User: The target is holo-[acyl-carrier-protein] synthase: MIVGIGTDVCDVRRIRETWARRGERFAERVLGPSELRVFHARRARVEARGLSYLATRFSAKEAFSKAIGLGMHMPMAWRACEILNLPGGQPVLRLHGALAAWFDARGLVGHVSVSDETDYATSFVVVETRDPALRDHGPSRPDPAPPDPA

The starting nanobody, numbered sequentially along its chain, is: QVQLVESGGGLVQTGGSLRLSCAASGRTDDIDMIGWFRQAPGKEREFVSSIMFLFDSTFYANSVKGRFTISRDNAKNTVYLQMNSLKAEDTAVYYCAATVYDPDDPSPDRVKTYWGQGTQVTVSS

Folding the sequences together gives this model.
């Protein structure tokens, strides 16, 4: 059963401008460690292909945040959601940390598609439930606790 | 590390308005986003709104869309939540929270979450 969908369009020119100003720090803030390795490899061959990769991952993470219904708030964080490729090129989601725990506790699975052209990267994410019978028997994981009220 | 201080809460009549502020101090250069969450008595904390610092993209829970507006003043490292057309169900303690990149964090995402102390919003008829 589909529980959410998200789409995003990212202007690669904004990515290019931000890269020009901030360089490596920008990529490190957005990309997880596996994505960073791919980014650097692609950029070393052709810089524009590296920047398109960064734009597609930024776009896909925005689309994912929309699909889970949380927006960009805890437990969603940039580096907690990686978009990697299977052999053959199919993009897949790999989640980390509290986001992964939150996602798994709700029995969710995500699907991602990315596409790009010269100036734009687009993405589409579908989040669905697995068979609820297996997940309904486990305890839900709470969000991180807030500080006690003053 | 980052400290967050909320202000602007209080008592207001149904249909009224309040503006909450979340002032960030400390190592603010690595803030990725600031968001607002609320917790009503006997309920779980819920997301209200957030703003991402990279391109100022904003997000809203469905229950507040069209009534609440989040904005940011980069010069003051302050995020605002303008709350209009307030309803009784908006009564809660409102917390701001920041997601901050920390290269020394051992977690795979290298992100720490910092929370404010909370500010009470009470909407009465």

Expert: All structures and binding changes here are computed predictions, unconfirmed by measurement.

User: Does L54M+F55D+R110Q impair binding to the target?

Expert: Yes, predicted binding is impaired, so the starting design stays. Binder Leu54 and Phe55 originally cover target Arg14, Ile15, Phe26 and Phe58, while binder Arg110 lies against target Arg79. The variant has no reliable pose. Aspartate probably suits that largely hydrophobic patch poorly, though the edits are not separated.

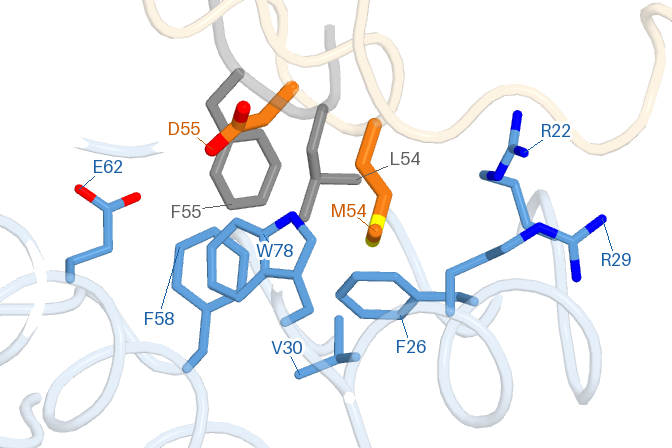
L54M+F55D near target Phe26, Phe58 and Trp78, with old side chains gray, new ones orange and target residues blue. These views use one predicted model apiece and draw its polar contacts as dashes; a bond that most other predictions lack is treated as absent in the text.

User: Does T99D weaken binding?

Expert: Yes, it is predicted to. Binder Thr99 in CDR3 has no steady target contact, and the variant cannot be placed confidently, so contacts do not explain the loss.

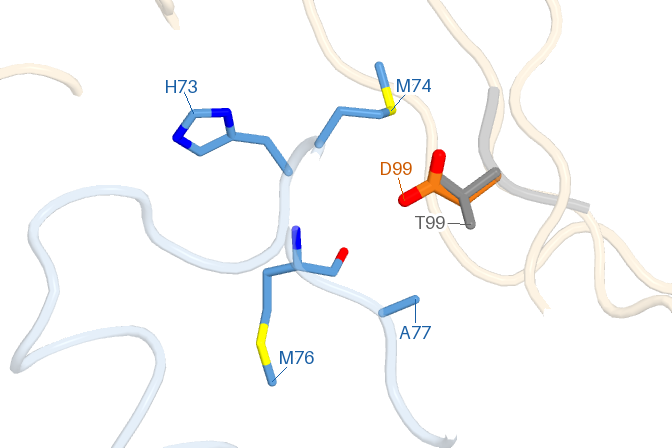
T99D laid onto the earlier pose, near target His73, Met74 and Ala77.

User: Up, down or flat: how does D29N affect binding?

Expert: Up, in the prediction, making this the current lead. Binder Asp29 in CDR1 has a backbone hydrogen bond to target Arg29, which Asn29 only grazes. However, the pose shifts, and binder framework residues Phe37, Arg45 and Asn62 gain contacts with target Pro75, His73 and Leu70, respectively. These may outweigh the lost bond.

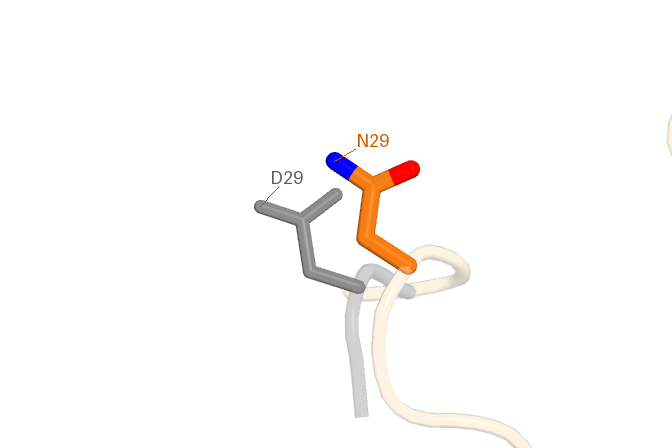
D29N, with no target residue close enough to draw.

User: Is S57R better, worse or the same as the current lead?

Expert: Worse, as modelled. Binder Ser57 in CDR2 hydrogen-bonds to target Glu62. Arginine offers a complementary charge but may be too bulky here, although there is no dependable pose to show it.

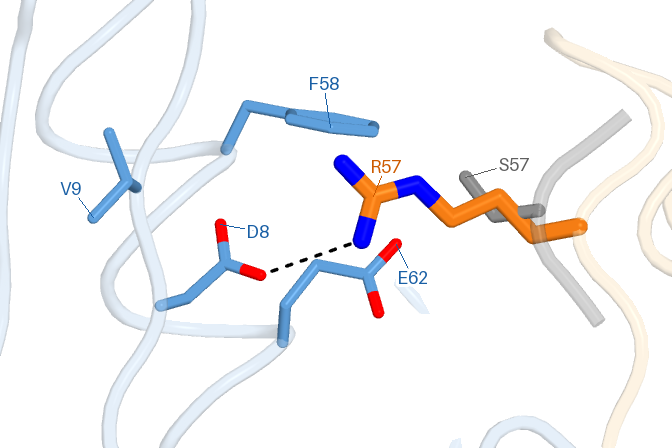
S57R near target Asp8, Phe58 and Glu62.

User: Does S57Y+D109E impair binding?

Expert: Yes, computed binding is impaired. Tyrosine replaces the small serine bonded to target Glu62, and glutamate lengthens binder Asp109, which lies against target Arg79 and Ala80. Either could crowd its site, but the new arrangement is uncertain.

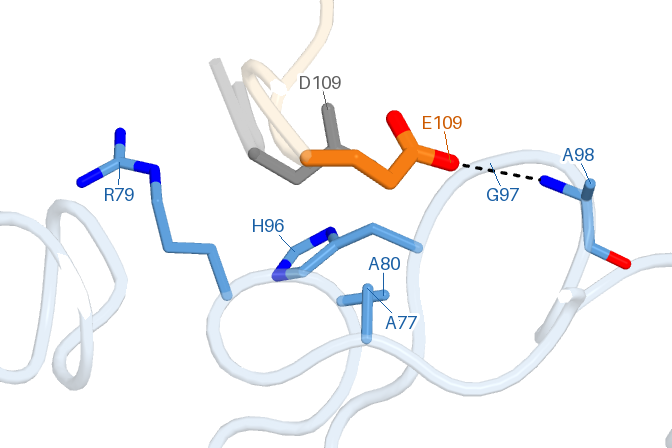
D109E near target Ala77, Arg79 and Ala80.

User: Does N29I+D30A+F55Y weaken binding?

Expert: Yes, predicted binding falls sharply, with no trustworthy pose. Binder Asn29 has little contact to lose, but alanine cannot keep binder Asp30's salt bridge to target Arg29. Tyrosine also adds a polar hydroxyl to the ring facing target Ile15 and Phe58. Each edit's share is unknown.

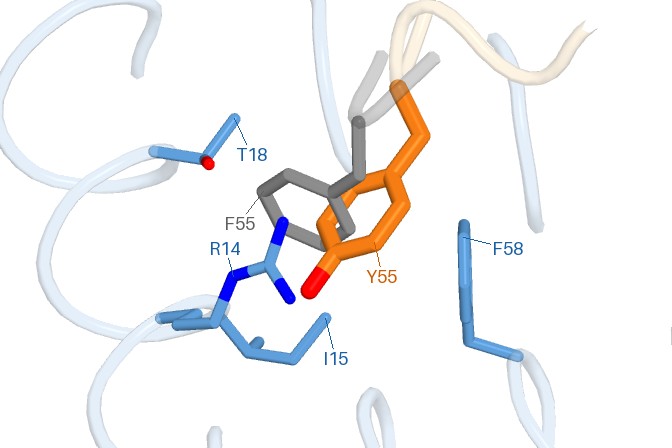
F55Y near target Arg14, Ile15 and Phe58.

User: Up, down or flat for D30N+M33R?

Expert: Up, by prediction, and both CDR1 edits join the current lead. Binder Asn30 gives up the salt bridge to target Arg29 but keeps the backbone hydrogen bond. Where binder Met33 touches target Pro75, Arg33 instead lies against target Met72 and hydrogen-bonds to its backbone.

The pose shifts, bringing binder Met52 onto target Phe58 and Glu62, while binder Ser57 and Arg45 lose their hydrogen bonds. Arginine's long reach and hydrogen-bond donors may help, but the gain belongs to the pair.

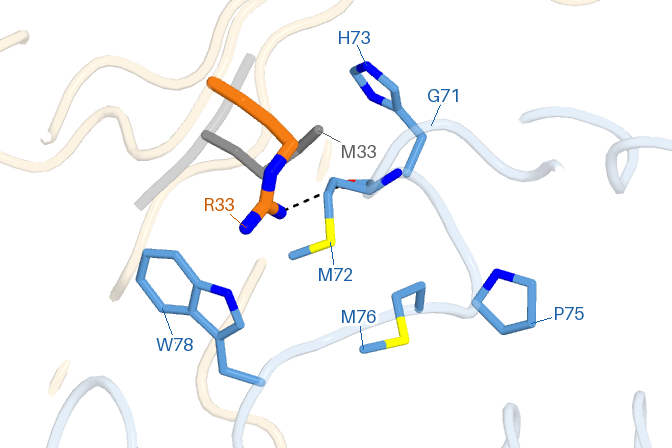
M33R near target Met72, Pro75 and Met76.

User: Is R110S better, worse or the same?

Expert: Far worse, in the prediction. Binder Arg110 in CDR3 rests against target Arg79 despite their like charges, and Ser110 hydrogen-bonds to it instead. That sounds favorable, but the binder shifts, losing its Asn30 bond to target Arg29 and its Met52 contacts with target Phe58 and Glu62. The long side chain may help hold the pose.

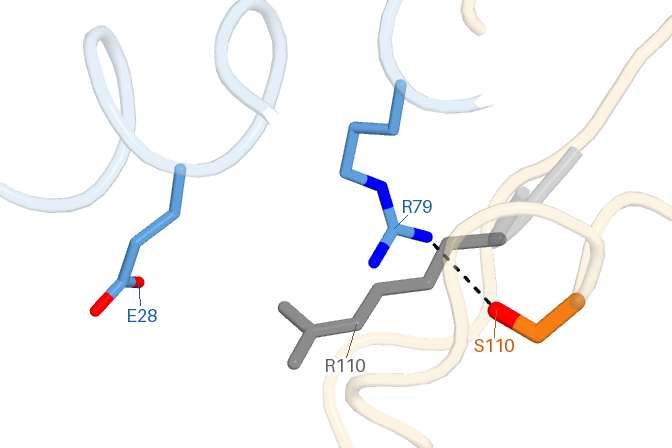
R110S near target Glu28 and Arg79.

User: Does F55G impair binding?

Expert: Yes, predicted binding is severely impaired, and no clear pose emerges. Binder Phe55 in CDR2 nestles against target Arg14, Ile15 and Phe58. Glycine removes the ring and loosens the backbone, suggesting that this residue anchors the loop.

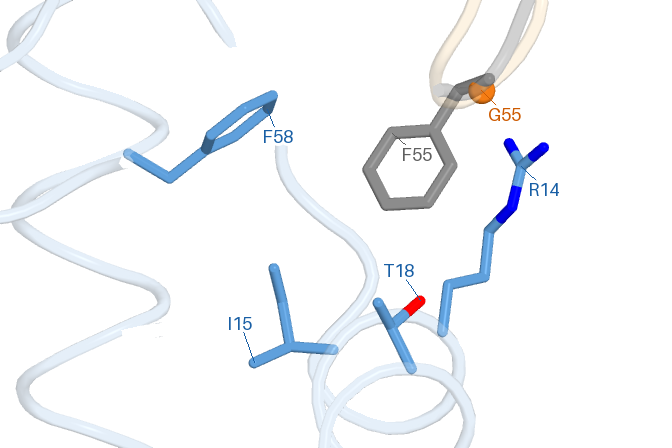
F55G laid onto the earlier pose, near target Arg14, Ile15 and Phe58.

User: Does Y101D weaken binding?

Expert: Yes, greatly, as modelled. Binder Tyr101 in CDR3 leans on target Arg29. Asp101 does not pair with that arginine and only brushes target Ala77 and Arg79 in a shifted pose. A broad ring appears more useful here than an opposite charge.

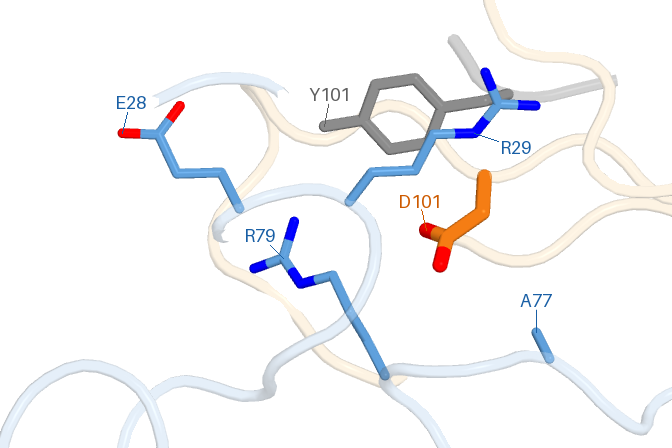
Y101D near target Arg29, Ala77 and Arg79.

User: Up, down or flat for F55M+D109N?

Expert: Far down, by prediction. Binder Met55 keeps the phenylalanine's partners and adds target Thr18 and Phe26, while binder residue 109 moves from target Ala77 to Ala80. Elsewhere, binder Asn30, Met52 and Leu54 lose contacts with target Arg29, Glu62 and Phe58, respectively. Touching more residues at one position need not improve the whole interface.

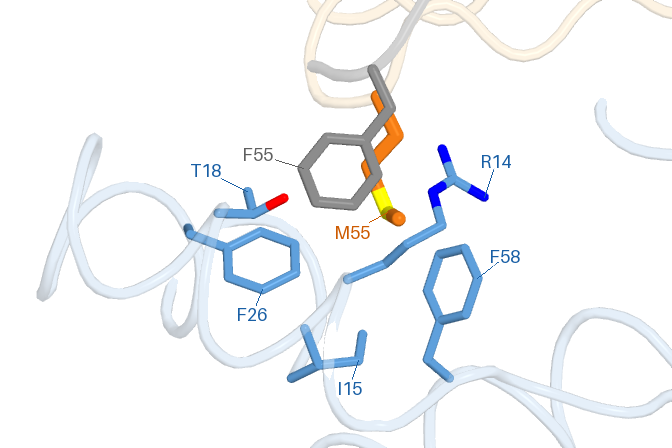
F55M, with the old binder laid onto the new pose, near target Ile15, Thr18, Phe26 and Phe58.

User: Is D32S+F55L better, worse or the same?

Expert: Far worse, as computed, with no settled pose. Serine removes the charge behind binder Asp32's salt bridge to target Arg29. Leucine stays hydrophobic but lacks the flat ring that meets target Ile15 and Phe58. Either loss could matter.

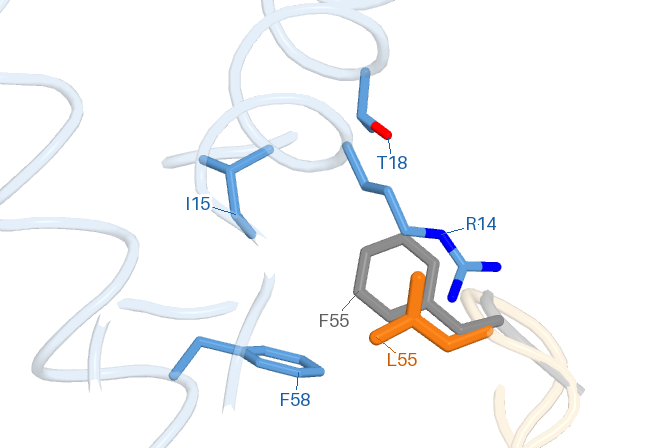
F55L laid onto the earlier pose, near target Arg14, Ile15 and Phe58.

User: Does D32R+Y101V impair binding?

Expert: Yes, predicted binding suffers badly. Binder Asp32 and Tyr101 both engage target Arg29, and these edits reverse the charge of one and remove the ring of the other. Repulsion and lost packing are plausible, though the variant's placement is unresolved.

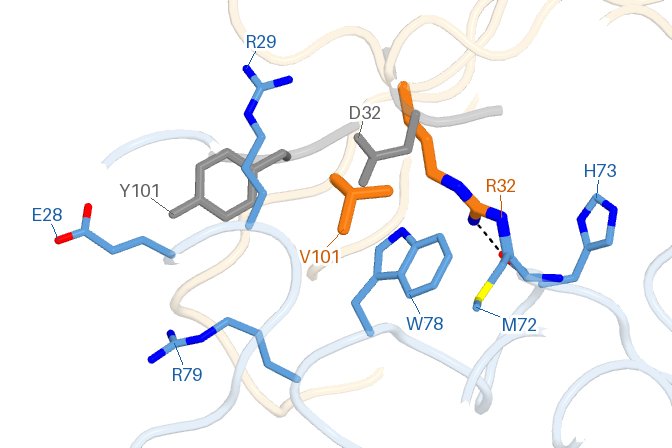
D32R+Y101V near target Glu28, Arg29 and Trp78.

User: Does F55N+A97S weaken binding?

Expert: Yes, a large loss is predicted. Binder Ala97 has no stable target contact, so suspicion falls on polar asparagine replacing the ring beside target Ile15 and Phe58. Without a reliable pose or separate edits, that remains an inference.

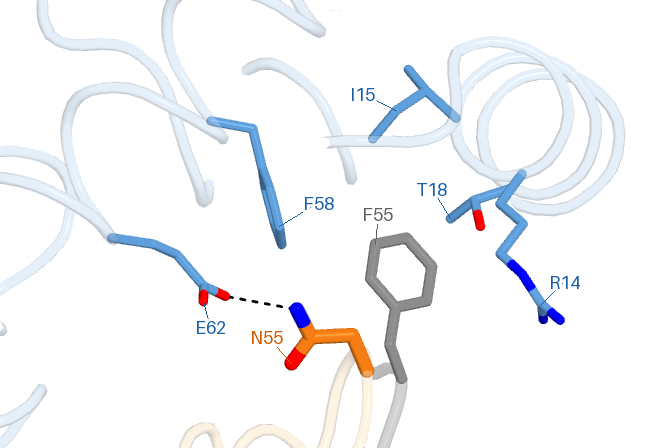
F55N near target Arg14, Ile15 and Phe58.

User: Up, down or flat for M52E+F59I+Y101W?

Expert: Up, as modelled, and all three enter the current lead. In CDR2, binder Glu52 keeps methionine's contact with target Trp78 but leaves target Phe58 and Glu62. Binder Ile59 meets target Ser65 and Lys66 instead of Gly71. In CDR3, the larger Trp101 spans target Glu28 as well as Arg29.

The pose also shifts, bringing binder Phe37 and Ala97 onto target Pro75, and binder Trp115 onto target Met74. This wider packing may explain the gain, which no single edit can claim.

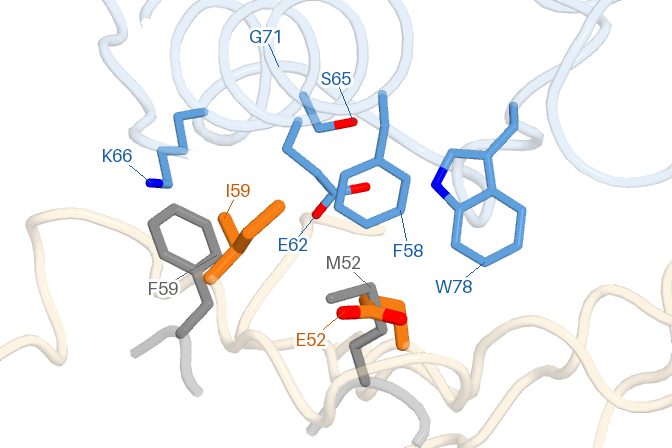
M52E+F59I near target Ser65, Lys66 and Trp78.

User: Is R33E+E52W better, worse or the same?

Expert: Far worse, by prediction. In the current lead, binder Arg33 forms a salt bridge with target Glu62 and hydrogen-bonds to the backbone of target Met76. Glutamate would forfeit both, and tryptophan at binder position 52 may crowd target Trp78. No convincing pose distinguishes these explanations.

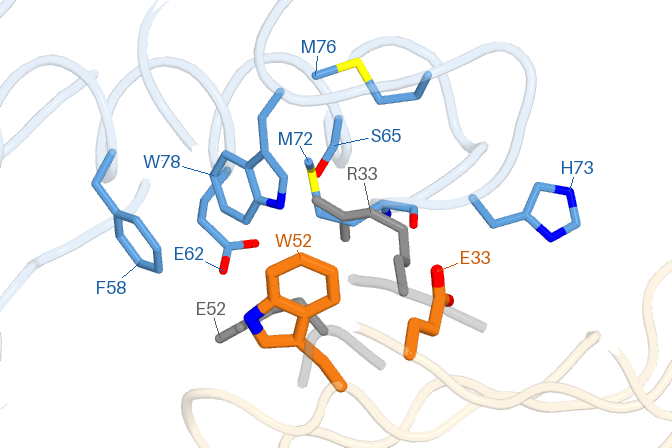
R33E+E52W near target Glu62, Met76 and Trp78.

User: Does N29S+L54I+P106D impair binding?

Expert: No, predicted binding is about the same, so the current lead stays. Binder Ser29 gains a backbone hydrogen bond to target Arg29, while binder Ile54 keeps target Phe26 and Trp78 but loses Phe58. Binder position 106 has no steady contact either way. Small effects may cancel.

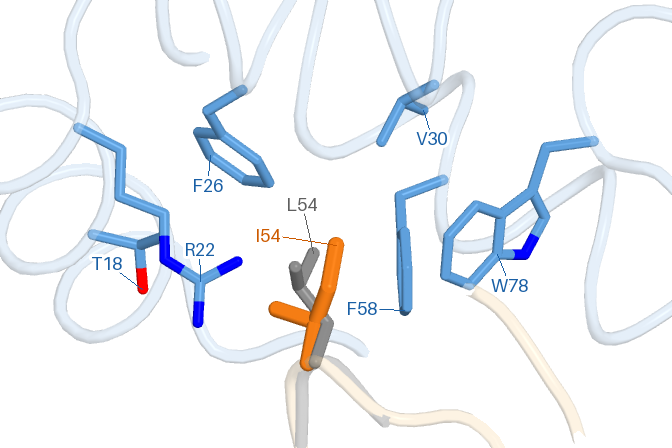
L54I near target Phe26, Phe58 and Trp78.

User: Which design is best overall?

Expert: The one carrying D29N+D30N+M33R+M52E+F59I+Y101W. It is predicted to bind far better than the start, with moderate confidence in its interface.

Its sequence is: QVQLVESGGGLVQTGGSLRLSCAASGRTNNIDRIGWFRQAPGKEREFVSSIEFLFDSTIYANSVKGRFTISRDNAKNTVYLQMNSLKAEDTAVYYCAATVWDPDDPSPDRVKTYWGQGTQVTVSS

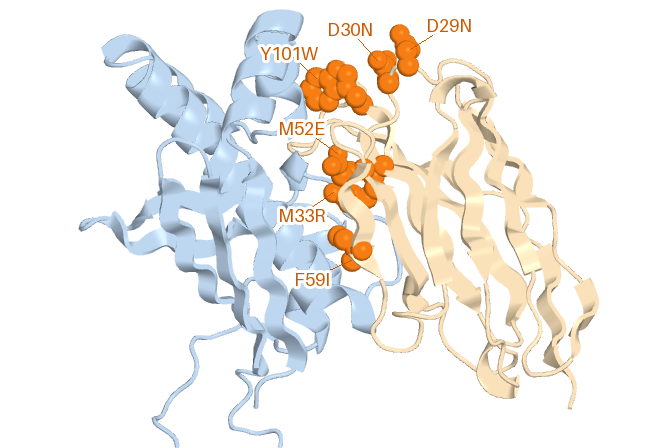
The final complex, with the target pale blue, the binder pale orange and side chains that differ from the start as orange spheres.

User: What does this target want from a binder?

Expert: The predictions favor hydrophobic CDR2 residues against target Ile15, Phe26 and Phe58: phenylalanine at binder position 55, and leucine or perhaps isoleucine at 54. Around target Arg29, they favor binder Asp32 and a large aromatic at 101, with neutral asparagines accepted at 29 and 30. Binder Arg33 complements target Glu62, and binder Asp109 and Arg110 sit against target Arg79. Binder Glu52 and Ile59 meet target Trp78 and Lys66, while the binder's framework aromatics Phe37 and Trp115 cover the target loop from His73 to Pro75.

On the binder, the predictions argue against replacing Phe55, shortening Arg110 to serine, placing aspartate at 99 or 101, or adding bulk at 57. Reversing the charge at 32 or 33 also looks unfavorable, though that evidence comes only from combined edits.